# Interface mutations in a nanobody designed against acylphosphatase

The target was acylphosphatase from Methanosarcinales: MKTVQIIVTGRVQGVGFRYFTVRCANDLGLCGWVRNLPDGSVETAIQGQGEKIEEMIRLLKQGPGAANVSGLEIKEIESGSEELSGFAMRF

The starting nanobody, numbered sequentially along its chain, was: EVQLVESGGRLVRTGGSLRLSCAASGYTVSFYEHGWFRQAPGKEREVVAAISAVEGTTWYADSVKGRFTISRDNAKNTVYLQMNSLKPEDTAVYYCARMDLIIDNLDLAEKYKYWGQGTQVTVSS

This is the structural model for those sequences.
């Protein structure tokens, strides 16, 4: 069980990125959340098995067709972090 | 704590082979992009090879293409550089490095924020 926080930069708001993130996470059985940040980036927290998190990172690097991802900043969260349930958009 | 520790550097003869290891700790190696760099005496540090997060797409400097291979072993949390057909020009301190950003542009040293201490490779005539 691993938890990562990811800041996605680029042309990533207003392009369906949050819906894409929720769908991908649900398909992979990952828990967490995704939200837009005021600076135009997208923040997501993702919790689950390491192999599923790897696949999620691959999908976020690509993004939905309308997106242009220029960077991902990934922070792995130490054990003892809050357990997350479901995957939803946050504000 | 993020740490990278290189090992395997030694003296070898021209035409020989050598495998460098970069043991990573404090993070999951497959989540990040990694590069091998080298610095010869009196020269600036240059990128030799790089490997992308997850997919493991590789890139090589022209000077080492066909001779060097970057790879990673996720189970051992280790990145490797296999060096074949070594030449005296390959003599350098070799460094392993990790990038926080996952973007095409693997050859820019300023994009790599975490570095090992280096391992000396010396190729004799």
């Amino acid at each position: 069980m691993k938890t990562v926080q990811i800041i996605v930069t680029g042309r990533v708001q207003g392009v369906g990125f949050r819906y894409f993130t929720v769908r991908c996470a649900n398909d992979l059985g990952l828990c967490g959340w995704v939200r837009n940040l005021p600076d135009g980036s997208v923040e997501t927290a993702i919790q689950g098995q390491g192999e599923k998190i790897e696949e999620m990172i691959r999908l976020l690097k690509q993004g939905p067709g309308a997106a242009n991802v220029s960077g991902l900043e990934i922070k792995e969260i130490e054990s003892g972090s809050e357990e997350l349930s479901g995957f939803a958009m946050r504000f | 704590e993020v740490q990278l520790v290189e090992s395997g550097g030694r003296l070898v003869r021209t035409g020989g082979s050598l495998r460098l290891s970069c043991a990573a700790s404090g993070y999951t190696v497959s989540f990040y992009e990694h590069g091998w760099f080298r610095q010869a005496p009196g020269k600036e540090r240059e990128v030799v090879a790089a490997i992308s997060a997850v997919e493991g797409t590789t890139w090589y400097a022209d000077s080492v293409k066909g001779r060097f291979t970057i790879s990673r072993d996720n189970a051992k949390n280790t990145v490797y550089l296999q060096m074949n057909s070594l030449k005296p020009e390959d003599t350098a301190v070799y460094y392993c490095a990790r990038m926080d950003l996952i973007i095409d542009n693997l050859d820019l040293a300023e994009k790599y924020k975490y570095w090992g201490q280096g391992t000396q490779v010396t190729v004799s005539s």

All complexes were modelled, and the binding outcomes drawn from them were predictions rather than measurements.

## CDR1 and CDR3 along the target's helix and strands

The first round introduced Ser30Arg+Phe31Met into CDR1. Ser30 had hydrogen-bonded to target Glu54, while Phe31 lay against target Lys2, Val4, Ile53, Glu54, Ile57 and Glu76. The variant was a poorer predicted binder and could not be placed confidently. Methionine may have filled the partly hydrophobic site less well than a ring, although either mutation could have been responsible.

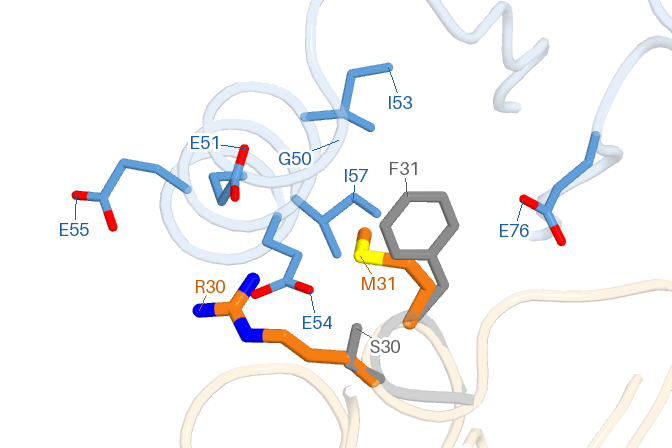
Ser30Arg+Phe31Met laid onto the earlier pose near target Ile53, Glu54 and Ile57, with old side chains gray, new ones orange and target residues blue. The close-ups each come from a single predicted structure, whose polar contacts are dashed; the description keeps to bonds found in a majority of the models.

Round 2 made Leu101Tyr+Leu108Asn in CDR3. Leu101 had touched target Leu72 and Glu73, whereas Leu108 had no consistent partner. The pair was predicted to bind far more tightly and became the best design so far. Tyr101 touched only target Glu73, Asn108 made no lasting contact, and CDR2 lost a backbone hydrogen bond to target Lys61 and packing against target Arg58. The contacts did not explain the gain.

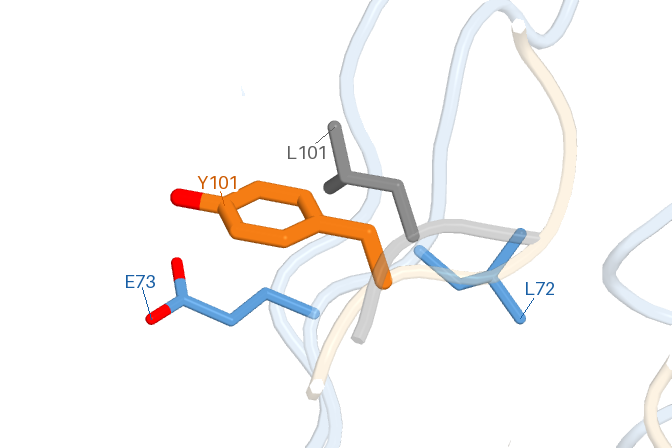
Leu101Tyr beside target Leu72 and Glu73.

Round 3 tested Thr28Asp+Asp100Tyr. In CDR1, Thr28 had hydrogen-bonded to target Lys2 and Glu76; in CDR3, the backbone of Asp100 had paired with that of target Ile74. Predicted binding was much weaker, and no reliable pose emerged. Repulsion between Asp28 and target Glu76 was one possible cause.

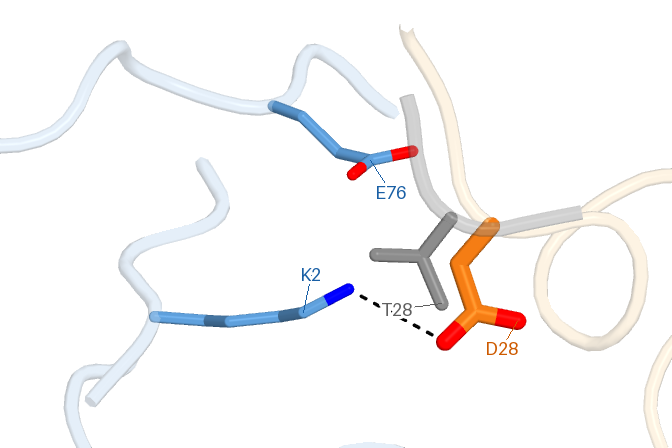
Thr28Asp with target Lys2 and Glu76.

In round 4, Tyr101Arg replaced the ring resting on target Glu73. Predicted binding was essentially unchanged, so tyrosine stayed. Arginine kept that packing and added a hydrogen bond to target Thr9, whose benefit may have been offset by the cost of ordering a flexible side chain.

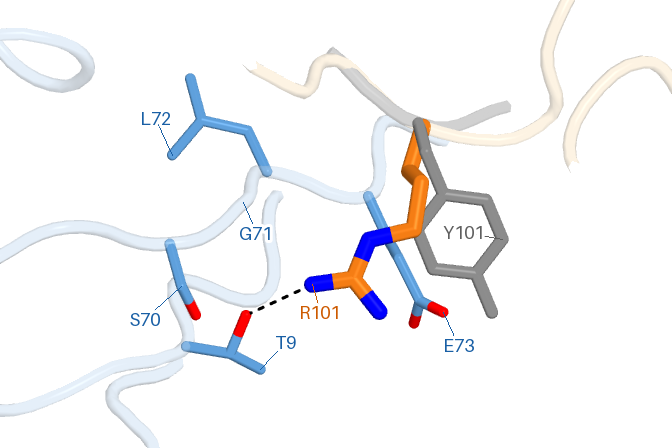
Tyr101Arg near target Thr9 and Glu73.

Round 5, Phe31Val+Asp104His, changed the ring lying between the target's helix and strands, along with a CDR3 residue that had no regular contact. The result was a far poorer predicted binder with an uncertain pose. Valine, like methionine, probably could not match the broad ring's coverage of target Val4, Ile53 and Ile57, though its effect was not isolated.

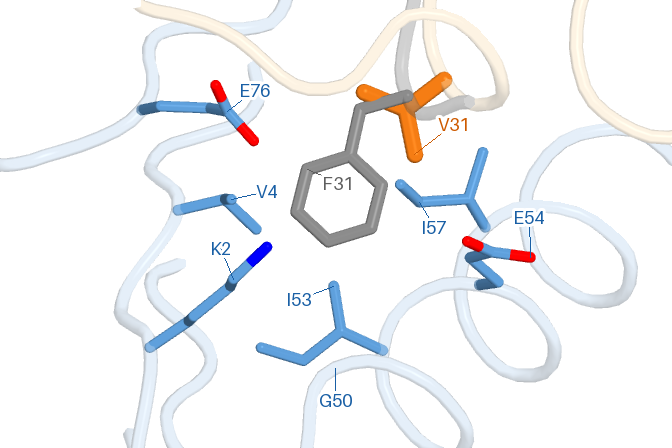
Phe31Val among target Val4, Ile53, Ile57 and Glu76.

Asp100Thr+Tyr101Glu, in round 6, altered the residues that bonded to the backbone of target Ile74 and leaned on target Glu73, respectively. The variant was predicted to bind about equally well and was not retained. Thr100 only grazed target Leu72 to Ile74, and Glu101 lay against target Gly71. With both charges accommodated, position 101 appeared permissive.

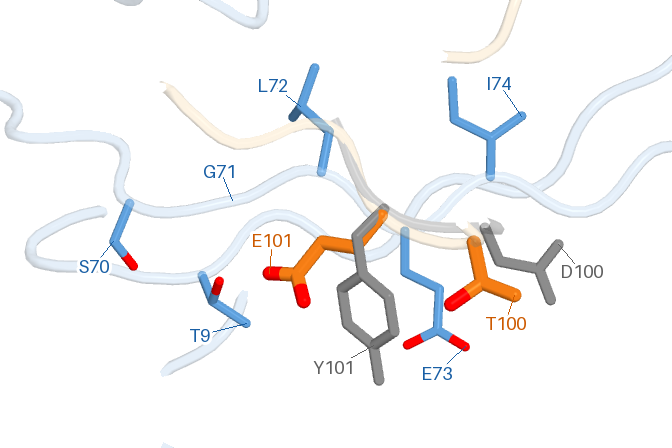
Asp100Thr+Tyr101Glu along target Gly71 to Ile74.

## The polar contacts of CDR1

Round 7 introduced Ser30Lys+Tyr32His. Ser30 had bonded to target Glu54, and Tyr32 had covered target Ile74 while hydrogen-bonding to the backbone of target Glu76. This design was predicted to bind far more weakly, even though Lys30 formed a salt bridge with target Glu54 and binder Ala53 regained its backbone bond to target Lys61. His32 kept the packing but lost the hydrogen bond. Either histidine's shorter reach or lysine's bulk may have outweighed the gains.

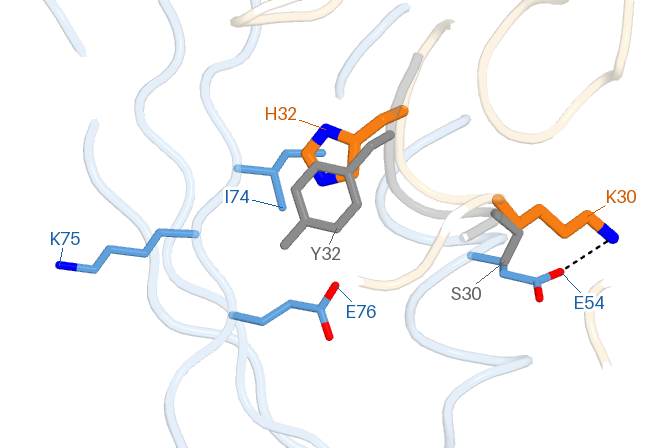
Ser30Lys+Tyr32His with target Glu54, Ile74 and Glu76.

Round 8 tested Ser30Arg alone, again removing the hydroxyl that bonded to target Glu54. It gave a much poorer predicted binder, with no dependable placement. Despite the acidic partner, the position seemed to suit a small polar residue better than a long cation, consistent with rounds 1 and 7.

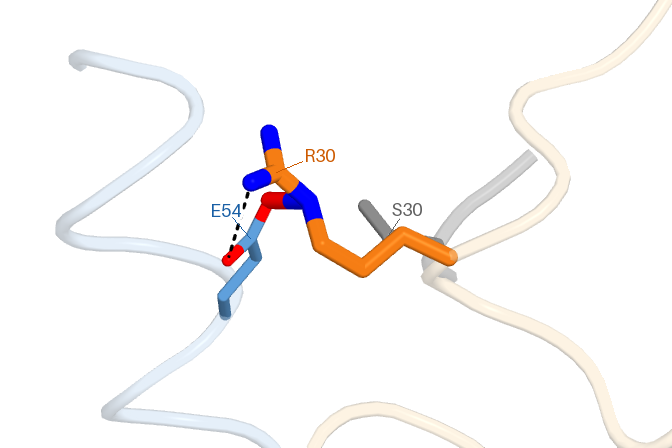
Ser30Arg beside target Glu54.

In round 9, Thr28Asp alone replaced the hydrogen-bonding partner of target Lys2 and Glu76. Predicted binding weakened sharply, and the pose was unresolved. A hydroxyl can both donate and accept hydrogen bonds between opposite charges, whereas a carboxylate probably repelled the glutamate. This mutation could have sufficed for the loss in round 3.

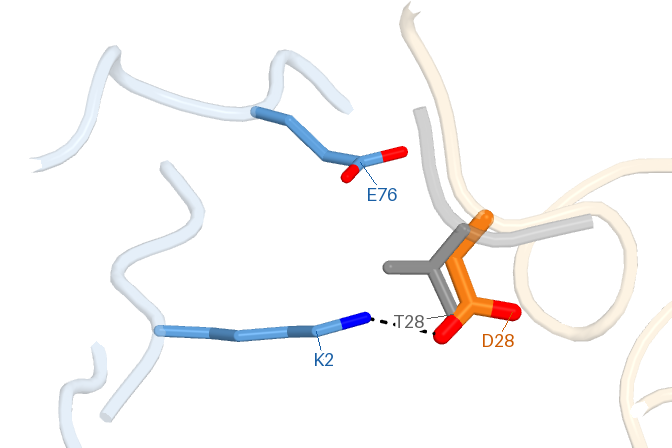
Thr28Asp near target Lys2 and Glu76.

## The margins of the interface

Round 10 made Ile103Leu at a CDR3 position that only brushed target Ser70 and Gly71. Predicted binding hardly moved, and isoleucine was kept. Leucine made no persistent contact, suggesting that rearranged branching brought no useful reach.

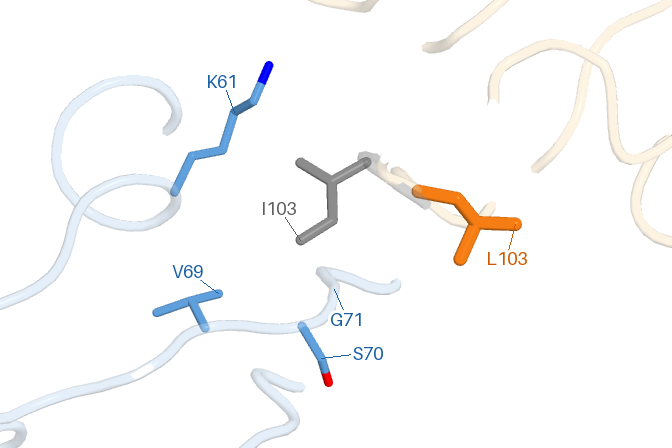
Ile103Leu near target Lys61, Val69, Ser70 and Gly71.

Round 11, Glu33Asn+Tyr101Leu, changed a CDR1 residue without a stable partner and restored the original leucine where tyrosine had touched target Glu73. Predicted to bind more tightly, this became the best design so far. Leu101 met target Leu72 and Glu73, binder Val54 gained contact with target Arg58, and Asn33 remained unengaged. Removing a negative charge facing a glutamate-rich surface may have helped, but the mutations were not separated.

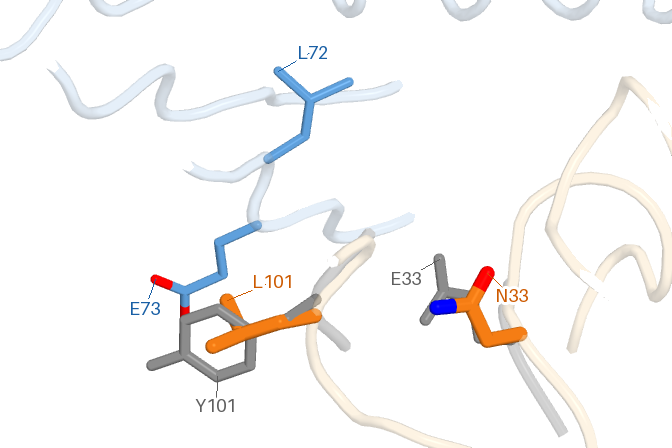
Glu33Asn+Tyr101Leu with target Leu72 and Glu73.

Round 12 applied Val29Ile+Lys111Gly to CDR1 and CDR3 residues that lacked sustained target contact. The variant was a far poorer predicted binder. Neither new residue engaged the target, but binder Tyr32 lost a hydrogen bond to target Glu76 and binder Ile102 left target Ile74, while binder Ile103 gained packing against target Lys61, Ser70 and Gly71. These shifts suggested an indirect effect on loop shape.

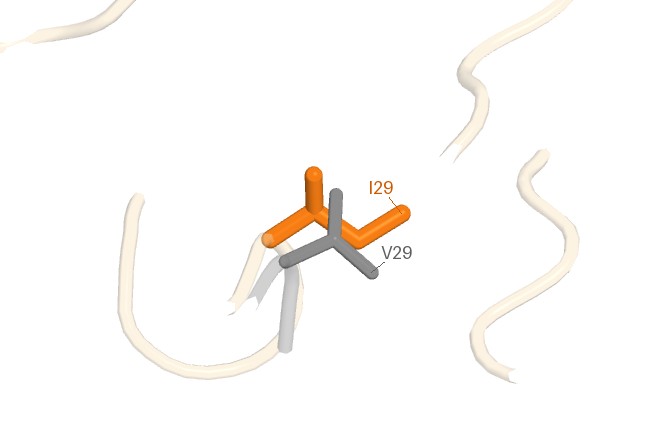
Val29Ile, with no target residue close enough to be drawn.

## CDR2 and the target helix

Round 13 tested Thr28Lys+Val54Glu. Thr28 had bonded to target Lys2 and Glu76, and Val54 in CDR2 had rested on target Glu54, Ile57 and Arg58. Much weaker binding was predicted, without a convincing pose. Each mutation put a charge near a like charge, target Lys2 and Glu54 respectively, so either could have caused repulsion.

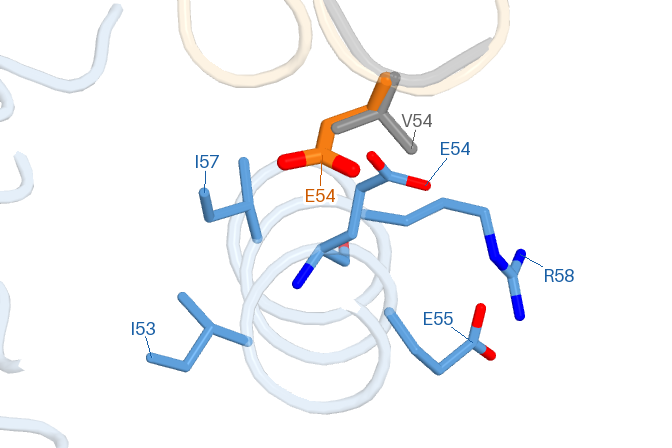
Val54Glu laid onto the earlier pose near target Glu54, Ile57 and Arg58.

Val54His+Glu55Gln followed in round 14, changing the same valine and the neighbouring glutamate, which had touched target Arg58 and formed a salt bridge with target Lys61. The pair was predicted to bind far more weakly, and its orientation was uncertain. Histidine may have crowded the helix, while neutral glutamine could not preserve the ion pair.

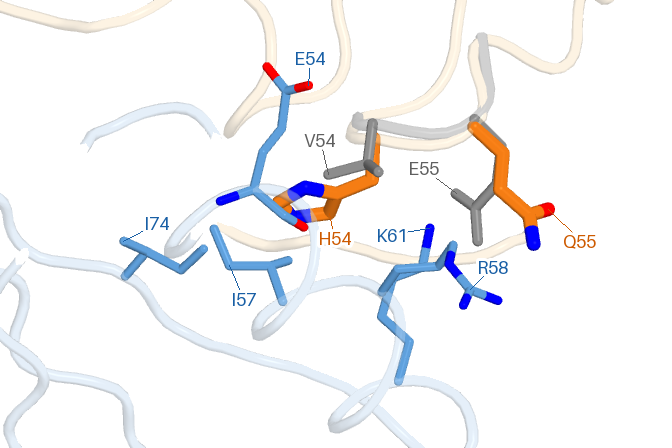
Val54His+Glu55Gln laid onto the earlier pose near target Ile57, Arg58 and Lys61.

## The surface around target Lys61 and Leu72

In round 15, Ile103Met replaced the side chain that skimmed target Ser70 and Gly71. It yielded a better predicted binder and was carried forward. Methionine packed against target Lys61, Val69, Ser70, Gly71 and Leu72; its longer, unbranched chain probably fitted where isoleucine and leucine reached poorly. Binder Thr28 also gained packing against target Lys2, and the hydrogen bond from binder Tyr32 moved to the backbone of target Glu76.

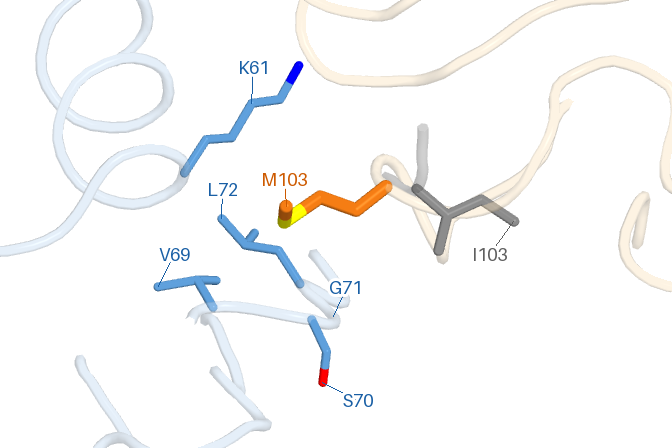
Ile103Met with target Lys61 and Val69 to Leu72.

Round 16 made Glu55Gly+Ile102Tyr. Binder Glu55 had paired with target Lys61, while Ile102 had touched target Lys61, Leu72 and Ile74 and shared a backbone hydrogen bond with that leucine. Predicted binding was far weaker, and no trustworthy pose was found. Both the loss of the charge and the bulk of tyrosine were plausible causes.

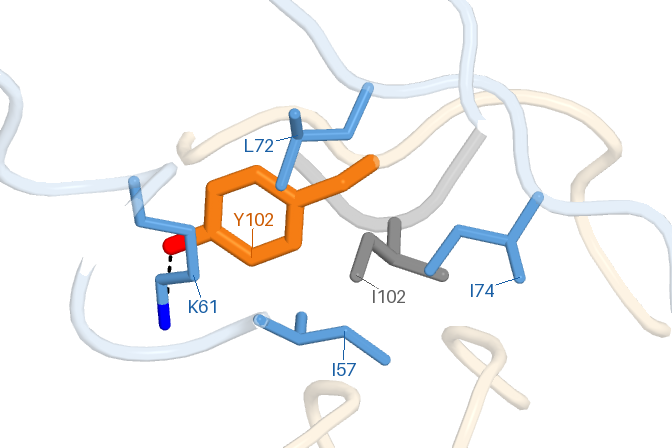
Ile102Tyr among target Ile57, Lys61, Leu72 and Ile74.

Round 17, Tyr32Trp+Ile102Leu, made conservative changes to two residues touching target Ile74. The design was predicted to bind much more weakly. Both kept that contact, but Trp32 lacked the bond to the backbone of target Glu76, and Leu102 lost packing against target Leu72 while retaining their backbone bond. Binder Asp100 also lost its backbone pairing. Exact shape apparently mattered at one or both positions.

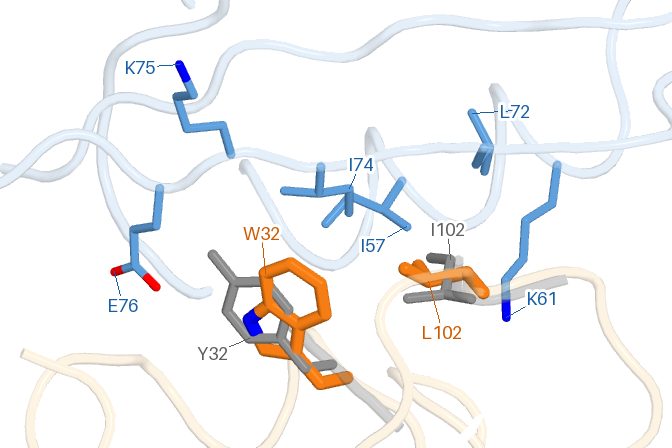
Tyr32Trp+Ile102Leu near target Lys61, Leu72, Ile74 and Glu76.

Round 18 introduced Tyr32Leu+Met103Asp. Tyr32 had engaged target Ile74 and Glu76, and Met103 had covered target Lys61 and Val69 to Leu72. A far poorer predicted binder resulted. Leu32 kept only the packing, Asp103 merely grazed target Ser70, and binder Ile102 no longer packed against target Leu72. The missing hydroxyl and the reduced nonpolar surface may both have contributed.

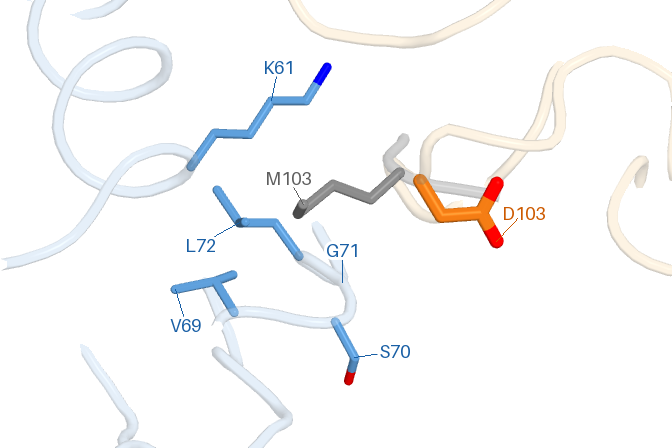
Met103Asp beside target Lys61 and Val69 to Leu72.

In round 19, Asp100Gly+Met103Trp replaced the backbone partner of target Ile74 and the same methionine. The variant was predicted to bind far more weakly. Gly100 lost the pairing, Trp103 scarcely reached target Ser70, and binder Tyr32 switched its bond from the backbone of target Glu76 to that of target Ile74. Glycine may have loosened the loop, and the rigid indole may have been too large to settle.

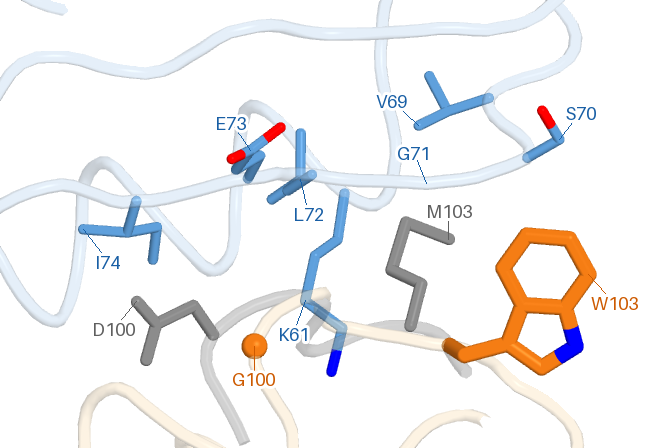
Asp100Gly+Met103Trp with target Lys61 and Val69 to Ile74.

## The interface as a whole

The best design overall came from round 15 and carried Glu33Asn+Ile103Met+Leu108Asn. It had a confidently modelled interface and was predicted to bind far more tightly than the starting nanobody.

Its sequence was: EVQLVESGGRLVRTGGSLRLSCAASGYTVSFYNHGWFRQAPGKEREVVAAISAVEGTTWYADSVKGRFTISRDNAKNTVYLQMNSLKPEDTAVYYCARMDLIMDNLDNAEKYKYWGQGTQVTVSS

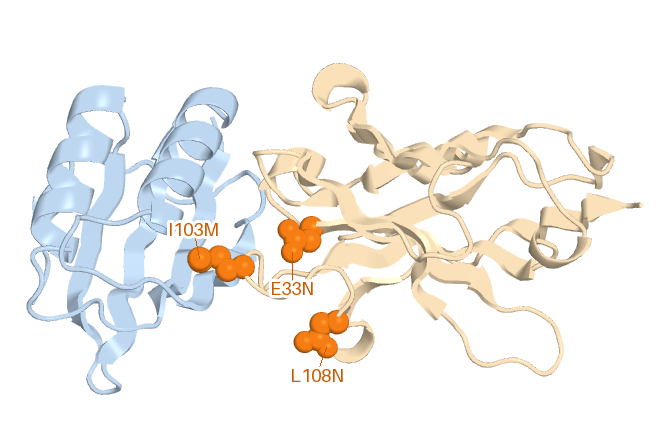
The final complex, with the target pale blue, the binder pale orange and side chains that differ from the start as orange spheres.

In CDR1, the predictions favored small hydroxyl residues, with Thr28 between target Lys2 and Glu76 and Ser30 beside target Glu54. They also favored Phe31 over the hydrophobic patch and Tyr32 across target Ile74. In CDR2, they favored compact Val54 on the helix and acidic Glu55 opposite target Lys61. In CDR3, they favored backbone pairing with the target strand through positions 100 and 102, isoleucine at 102, and flexible, nonpolar methionine at 103, while position 101 tolerated varied chemistry. Asparagine at binder positions 33 and 108 accompanied gains without steady contacts of its own.

The predictions argued most directly against aspartate at binder position 28 and arginine at 30. Paired mutations also cautioned against replacing the rings at 31 and 32, enlarging 54 or 102, neutralizing 55, placing a short acid or bulky ring at 103, and assuming that loop residues away from the target could be changed freely.